Nanobody substitutions against the RelE toxin of Balneolaceae

The target is the mRNA-degrading endonuclease RelE, the toxin of the RelBE toxin-antitoxin system, from Balneolaceae.

Target sequence: MKIIYAISFKKDLSKINDRNTRQQIKRAIQKAKKVDDFKKITNIKSIKGEKNAFRLRAGDYRIGLYLHEDTLELVRVAHRKDIYRLFP

Starting nanobody, numbered sequentially along the chain: QVQLQESGGGLVQPGGSLRLSCAASGRTSGTYAMGWFRQAPGKGREFVASIISFNGRTDYTDSVKGRFTISRDNAKNTMYLQMNNLKPEDTATYYCARAEYAGGPYREERYVHWGQGTQVTVSS

This is the structural model for those sequences.
Amino acid sequence: MKIIYAISFKKDLSKINDRNTRQQIKRAIQKAKKVDDFKKITNIKSIKGEKNAFRLRAGDYRIGLYLHEDTLELVRVAHRKDIYRLFP
Amino acid sequence: QVQLQESGGGLVQPGGSLRLSCAASGRTSGTYAMGWFRQAPGKGREFVASIISFNGRTDYTDSVKGRFTISRDNAKNTMYLQMNNLKPEDTATYYCARAEYAGGPYREERYVHWGQGTQVTVSS
């Protein structure tokens, strides 16, 4: 899958200083990048009421993203307790 | 800082055409959506059309499909809305707007930069 990073995602990621957390986020993105079909992505959930919006699990963190054909637009990243108020 | 300026509104007869322009200045690169919204008197502002930066995909509200075309000229940093076969119900103030990511282009709250609006009136 192709990956693009919104400015908002980069801003969120810059606030996360824990090395293990950043590694978990990196691994989740790399796994998604390696598959050639969105249906093969694991640990992902759709968002009710929002077209093409998903949350991808990265440990205790969630990556909010949109699917555009073969491209994942990464928009937000936050702790699972916070992501619902930030994304969509 | 992004600044948006609409132009091209006016008075037109039913069945007529107009082309709206939205000139953007400031930072114009990256992943984003541009959109047109409209507000008729006594109504909320509604989504009309959108175009996203990285693949040019367009979306339209159902009532304008087949009549309106959104497009972009990257060299001029200008977005257009070609409005054909105009109807009285298209009468509204039209706003251009920009969101700083492409997903969810129907949602007004995604858009953080707004123009001042241009009036379109369709009347006999």

All structures and changes in binding described here are computed, and none has been confirmed by measurement.

The thing to know about the first mutant, serine 29 to aspartate with glutamate 100 to aspartate, is that it is predicted to strengthen the interaction. In CDR3, Glu100 only grazes target Ala6, whereas the shorter Asp100 nestles against target Ile7 and Ser8, hydrogen-bonds to their backbone and forms a salt bridge with target Lys11. In CDR1, Asp29 gains a light contact with target Ile7 and Lys10, and Thr31 picks up a hydrogen bond to target Glu73. Acidic residues plausibly suit this lysine-bearing helix. The mutant becomes the parent, with both substitutions carried forward.

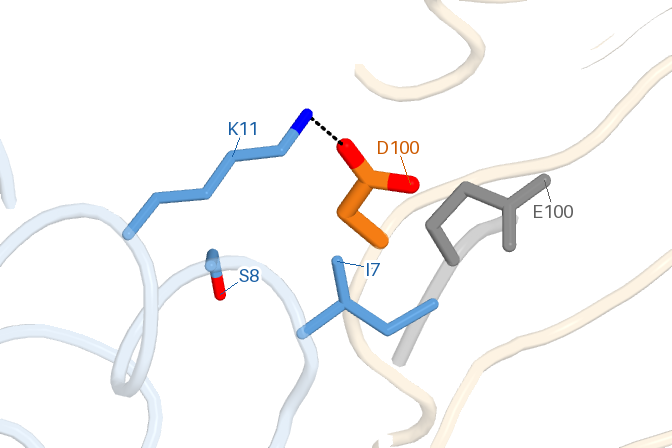
Glutamate 100 to aspartate beside target Ile7, Ser8 and Lys11, with the old side chain gray, the new one orange and the target's residues blue. The close-ups each come from a single predicted structure, whose polar contacts are dashed; a bond that most other predictions lack is treated as absent in the text.

After alanine 102 to histidine and arginine 110 to proline, both in CDR3, the binder is expected to show a large loss in affinity. In the parent, Ala102 makes a backbone hydrogen bond to target Glu73, while Arg110 has no lasting contact. The mutant cannot be placed reliably on the target. Histidine may crowd the interface, or proline may distort the loop. The parent stays.

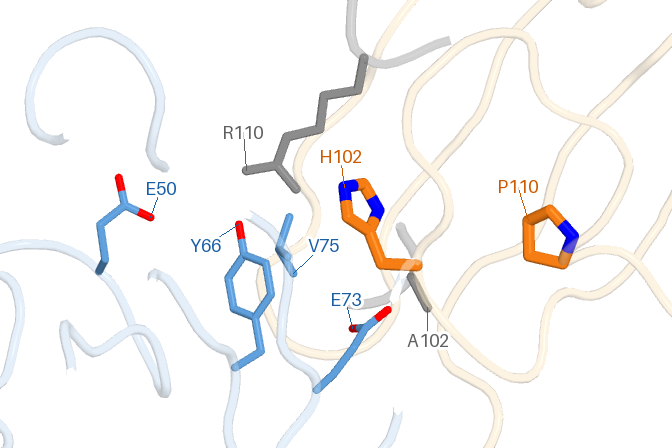
Alanine 102 to histidine and arginine 110 to proline, with target Glu50, Tyr66, Glu73 and Val75.

Grafting glycine 30 to asparagine and glycine 103 to arginine onto the parent greatly loosens its predicted grip. Gly30 in CDR1 skims target Tyr5, Ala6, Ile7 and Lys10, and the backbone of Gly103 in CDR3 hydrogen-bonds to target Glu73. No dependable binding position emerges for the mutant. Glycine allows close approach and unusual backbone angles, and either site may need that freedom. Both glycines are kept.

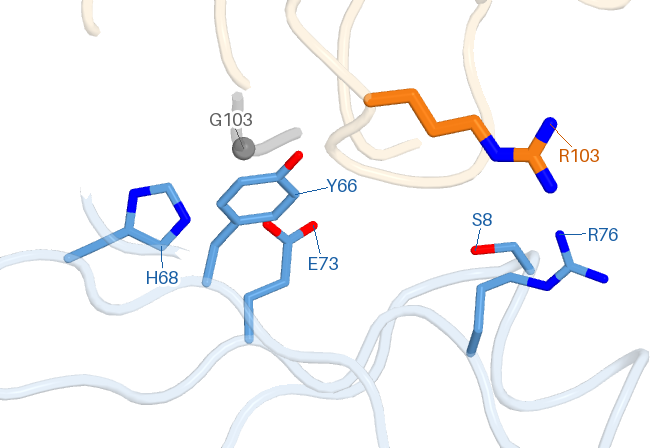
Glycine 103 to arginine, laid onto the parent's pose, with target Ser8, Tyr66, His68, Glu73 and Arg76.

Against the parent, arginine 57 to lysine with alanine 99 to serine is predicted to make a better binder. Neither position 57 in CDR2 nor position 99 in CDR3 holds a steady contact with the target, before or after, so the contacts do not explain the gain. An indirect effect on loop shape is possible. This mutant is the new parent.

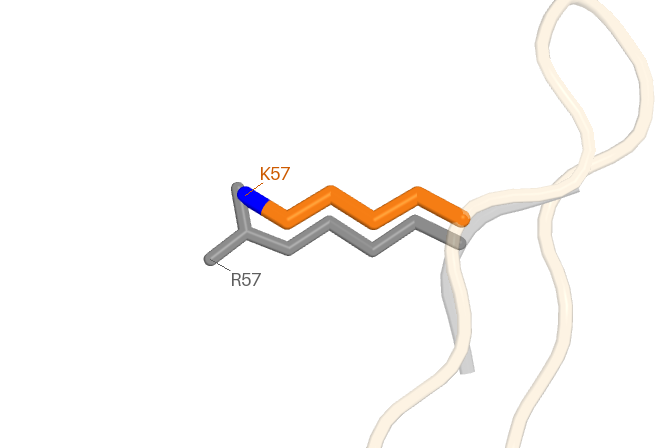
Arginine 57 to lysine, with no target residue near enough to be drawn.

Relative to that parent, phenylalanine 54 to glutamine with alanine 102 to lysine sharply weakens the modelled association. Phe54 in CDR2 rests against Ile4 and His68 on the target's strands, and Ala102 supplies its backbone bond to target Glu73. The mutant's placement is too uncertain to read contacts from. Losing an aromatic surface could be costly, as could fitting a long chain where a methyl group sits. Neither substitution is retained.

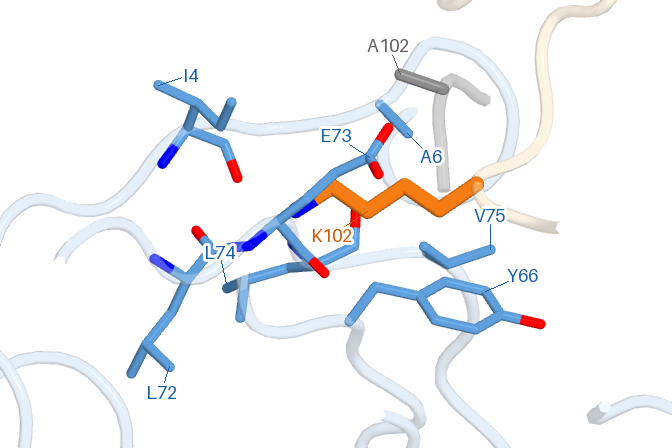
Alanine 102 to lysine, laid onto the parent's pose, with target Ile4, Ala6, Tyr66, Leu72, Glu73, Leu74 and Val75.

With arginine 107 to lysine and arginine 110 to tyrosine, the point to note is a much weaker predicted interaction. Lys107 preserves the salt bridge from CDR3 to target Glu50, and Tyr110 brushes target Tyr66 and Pro88 where the arginine has no stable partner. These contacts do not account for the loss, although the mutant does give up a positive charge. The parent is unchanged.

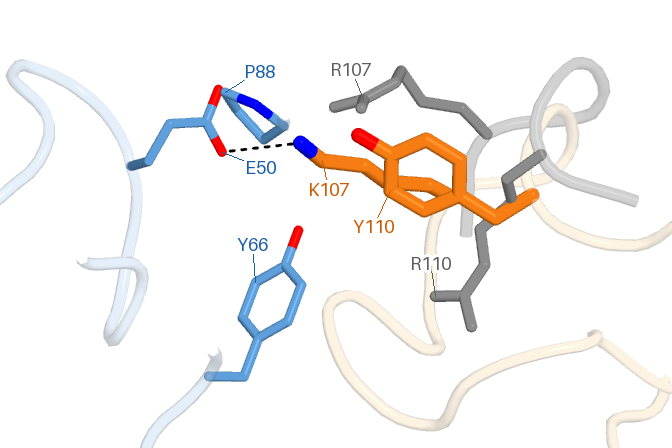
Arginine 107 to lysine and arginine 110 to tyrosine, with target Glu50, Tyr66 and Pro88.

Following tyrosine 101 to threonine and arginine 107 to lysine, the binder shows a loss in computed affinity. Tyr101 in CDR3 lies against both Tyr66 and Val75 of the target, but the smaller threonine reaches only Val75. Lys107 again pairs with target Glu50. The missing ring is a reasonable explanation, though lysine is never tested alone and may contribute. The mutant is set aside.

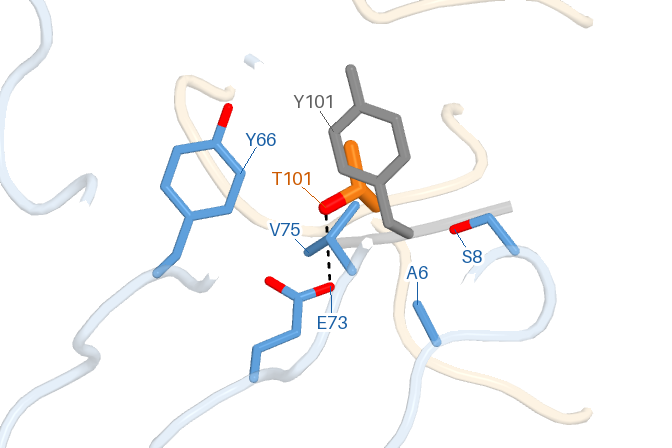
Tyrosine 101 to threonine, with target Ala6, Ser8, Tyr66, Glu73 and Val75.

Introducing glycine 30 to asparagine and phenylalanine 54 to tyrosine is expected to loosen the binder's hold severely. The parent's Gly30 lies close along target residues 5 to 7, and its Phe54 covers target Ile4 and His68. The mutant has no trustworthy docked structure. Tyrosine adds only a hydroxyl, but Asn30 also appears in an earlier mutant with the same result, so the hydroxyl cannot be singled out. The parent stands.

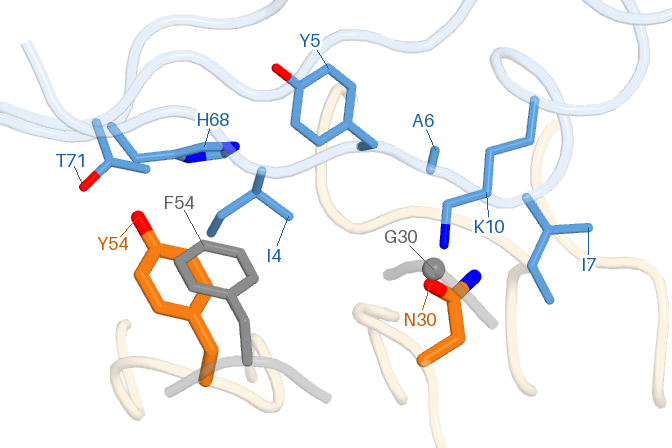
Phenylalanine 54 to tyrosine and glycine 30 to asparagine, with target Ile4, Tyr5, Ala6, Ile7, Lys10, His68 and Thr71.

Glycine 103 to leucine with arginine 107 to glutamine is predicted to leave a far poorer binder than the parent. Leu103 leans on target Tyr66 but loses the backbone hydrogen bond to target Glu73. Neutral Gln107 cannot replace the salt bridge to target Glu50 and makes no steady contact. The new hydrophobic contact apparently fails to repay these polar losses, and both substitutions are dropped.

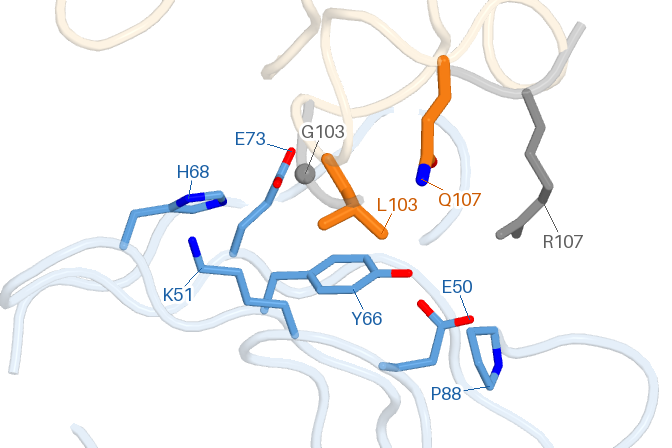
Glycine 103 to leucine and arginine 107 to glutamine, with target Glu50, Lys51, Tyr66, His68, Glu73 and Pro88.

Compared with the parent, isoleucine 52 to leucine with tyrosine 106 to proline strengthens the computed association. Position 52 in CDR2 grazes target His68 with either side chain, and position 106 in CDR3 stays free of lasting contacts, so the interface offers no direct explanation. Proline might stiffen the loop in a useful shape, but its effect cannot be separated from leucine's. Both pass into the new parent.

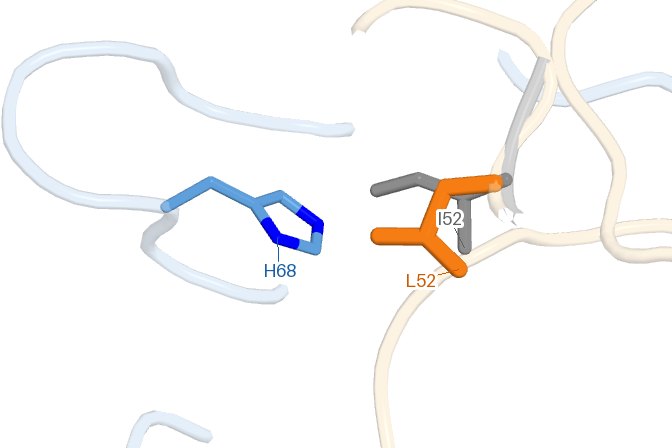
Isoleucine 52 to leucine, with target His68.

What matters about glutamate 108 to alanine with valine 112 to aspartate is that the predicted interaction stays about the same. Neither CDR3 position engages the target steadily in parent or mutant. One negative charge is removed and another added, which leaves the net charge unchanged and may help explain the tolerance. The parent is retained.

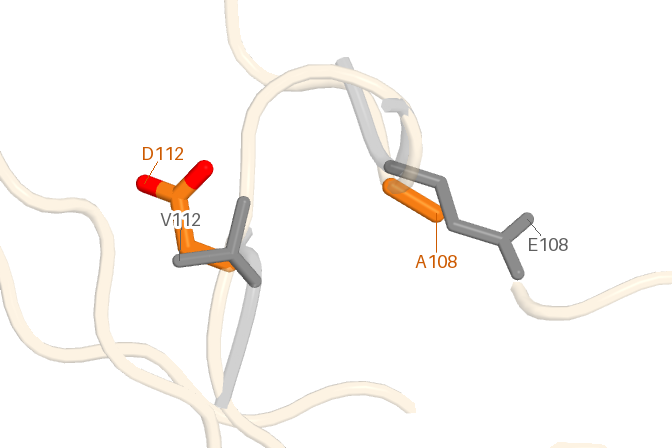
Glutamate 108 to alanine and valine 112 to aspartate, with no target residue near enough to be drawn.

After threonine 31 to methionine and proline 105 to tyrosine, expected affinity falls far below the parent's. Thr31 sits against target Ile4 and Tyr5, makes backbone hydrogen bonds with target Tyr5 and Ile7, and hydrogen-bonds to target Glu73. Met31 loses these bonds and contacts target Ile4, His68 and Thr71. Tyr105 keeps proline's contact with target Glu50 and adds Lys51. Elsewhere, binder Tyr32 and Asp100 lose interactions with target Ile7, and Phe54 leaves target Ile4, suggesting that the added bulk unseats neighbouring residues. The mutant is discarded.

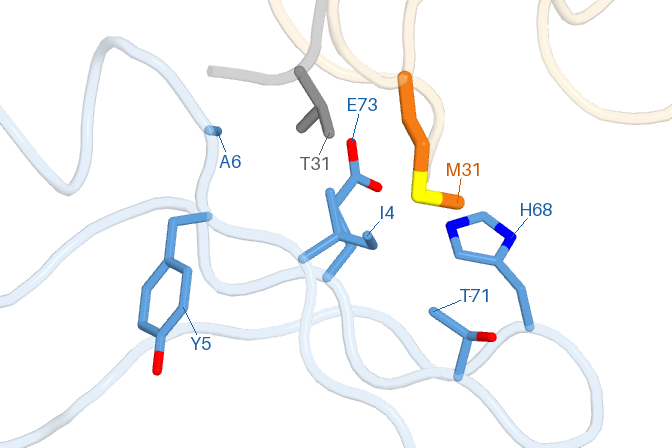
Threonine 31 to methionine, with target Ile4, Tyr5, Ala6, His68, Thr71 and Glu73.

Putting aspartate 29 to leucine and glycine 103 to alanine into the parent greatly loosens its modelled grip. In this parent, Asp29 lies against target Lys10 and forms a salt bridge with it, whereas Leu29 only brushes target Ile7 and Lys10. Ala103 keeps the backbone bond to target Glu73 and adds contact with target Tyr66. The lost charge pair is the visible cost, though even a methyl at 103 may strain the loop. Neither is kept.

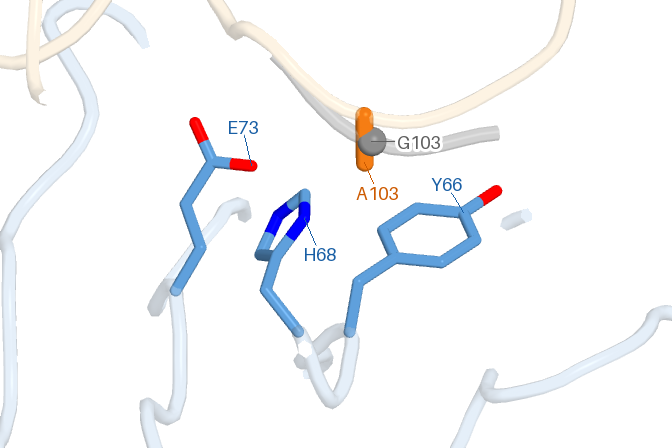
Glycine 103 to alanine, with target Tyr66, His68 and Glu73.

Against the parent, aspartate 100 to serine with glycine 104 to glutamate is predicted to give a much poorer binder. Ser100 reproduces aspartate's contacts with target Ile7 and Ser8, backbone bonds included, but lacks its charge. Gly104 lightly touches target Glu50 and Tyr66, while Glu104 presses on Tyr66 alone. The contacts leave the size of the loss unexplained, though a side chain at 104 may disturb the shape of CDR3. The parent remains.

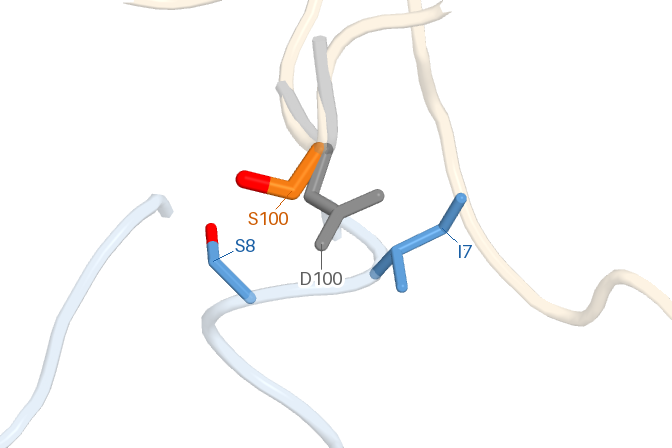
Aspartate 100 to serine, with target Ile7 and Ser8.

Relative to the parent, glycine 30 to isoleucine with phenylalanine 54 to tyrosine markedly weakens the predicted association. The mutant cannot be positioned with confidence, so the fate of Phe54's contacts with target Ile4 and His68 is unknown. Polar and hydrophobic replacements of Gly30 now share this result, consistent with a shortage of room beside target residues 5 to 7, although each comes with another substitution. The parent carries on.

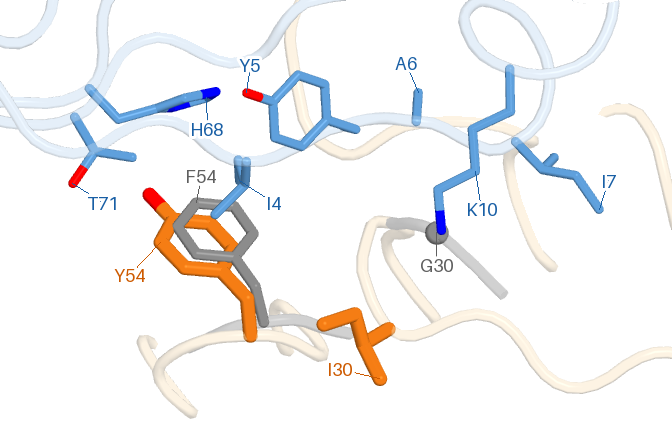
Phenylalanine 54 to tyrosine and glycine 30 to isoleucine, with target Ile4, Tyr5, Ala6, Ile7, Lys10, His68 and Thr71.

The main fact about phenylalanine 54 to valine with glycine 104 to phenylalanine is that the computed interaction becomes far weaker. Val54 still meets target Ile4 and His68, but Phe104 loses glycine's light contacts with target Glu50 and Tyr66. In CDR1, Thr31 gains packing against target Glu73, while Thr28 leaves target Ile7 and Asp29 loses its contact and salt bridge with target Lys10. The disturbance seems to spread between loops, and the mutant is not adopted.

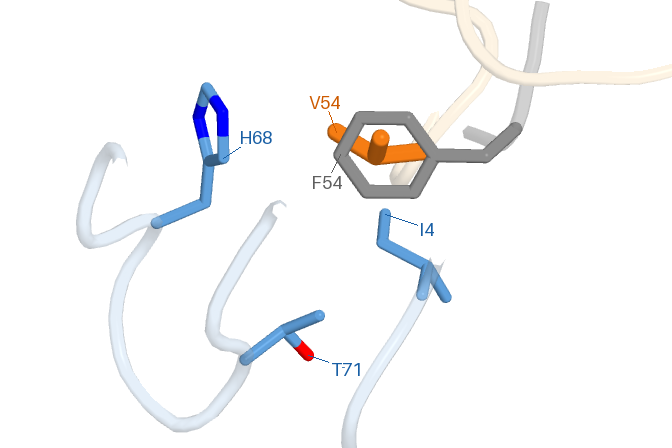
Phenylalanine 54 to valine, with target Ile4, His68 and Thr71.

With glycine 103 to serine and proline 105 to serine, the binder is expected to lose a great deal of affinity. Ser103 meets target Tyr66 but gives up the backbone bond to target Glu73. Ser105 lacks proline's contact with target Glu50, and binder Thr31 no longer rests on target Tyr5. Serine offers neither glycine's freedom nor proline's rigidity, so the loop may lose its preferred shape. The parent is kept.

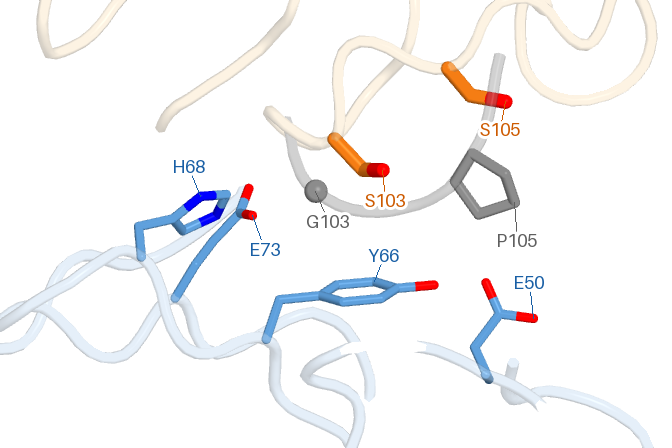
Glycine 103 to serine and proline 105 to serine, with target Glu50, Tyr66, His68 and Glu73.

Grafting tyrosine 32 to methionine and glycine 104 to alanine onto the parent is predicted to loosen its grip considerably. The binder shifts on the target. Tyr32 in CDR1 lies against target Ile7, whereas Met32 meets target Ile4, and Ala104 has no steady contact. Binder Phe54 gains target Thr71, but Thr28 and Asp29 lose their hold on target Ile7 and Lys10, including the salt bridge. Either substitution could drive the shift, and neither is carried forward.

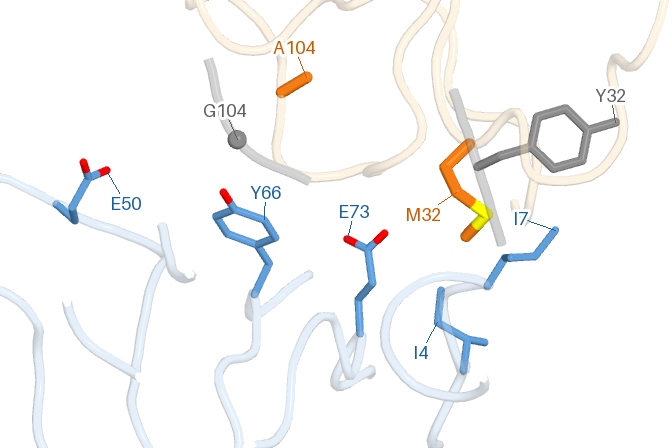
Tyrosine 32 to methionine and glycine 104 to alanine, with target Ile4, Ile7, Glu50, Tyr66 and Glu73.

The best design overall is that last parent, which carries Asp29, Leu52, Lys57, Ser99, Asp100 and Pro106. It is predicted to bind far better than the starting nanobody, and its interface is modelled with confidence.

Final sequence: QVQLQESGGGLVQPGGSLRLSCAASGRTDGTYAMGWFRQAPGKGREFVASILSFNGKTDYTDSVKGRFTISRDNAKNTMYLQMNNLKPEDTATYYCARSDYAGGPPREERYVHWGQGTQVTVSS

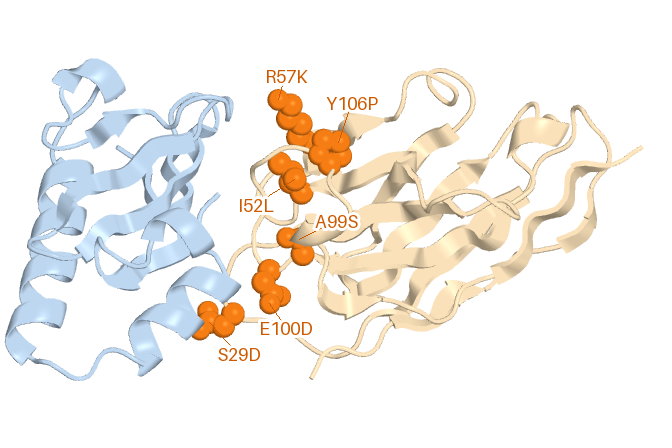
The final complex, with the target pale blue, the binder pale orange and the side chains that differ from the start as orange spheres.

The predictions favor a binder that holds the target's N-terminal strand and helix closely. That means an acidic residue at 29 for target Lys10, Thr28 and Tyr32 against target Ile7, a compact hydrogen-bonding threonine at 31 for target Tyr5, Ile7 and Glu73, and a short aspartate at 100 whose backbone pairs with target Ile7 and Ser8. On the target's strands, they favor aromatic residues, with Phe54 over Ile4 and His68 and Tyr101 over Tyr66 and Val75. In the middle of CDR3, they favor small residues at 102 to 104, with the backbone of Ala102 and Gly103 bonding to target Glu73, followed by Pro105 and a positive Arg107 for target Glu50.

The substitutions to avoid, on these predictions, are those that put a side chain on Gly30, Gly103 or Gly104, enlarge Thr31 or Ala102, or remove the charges facing target Lys10 and Glu50. Distance from the target is no guarantee of safety, since both mutants that replace Arg110 fare badly, although other peripheral changes are tolerated or accompany gains. Every mutant combines two substitutions, so these preferences for individual positions remain inferences.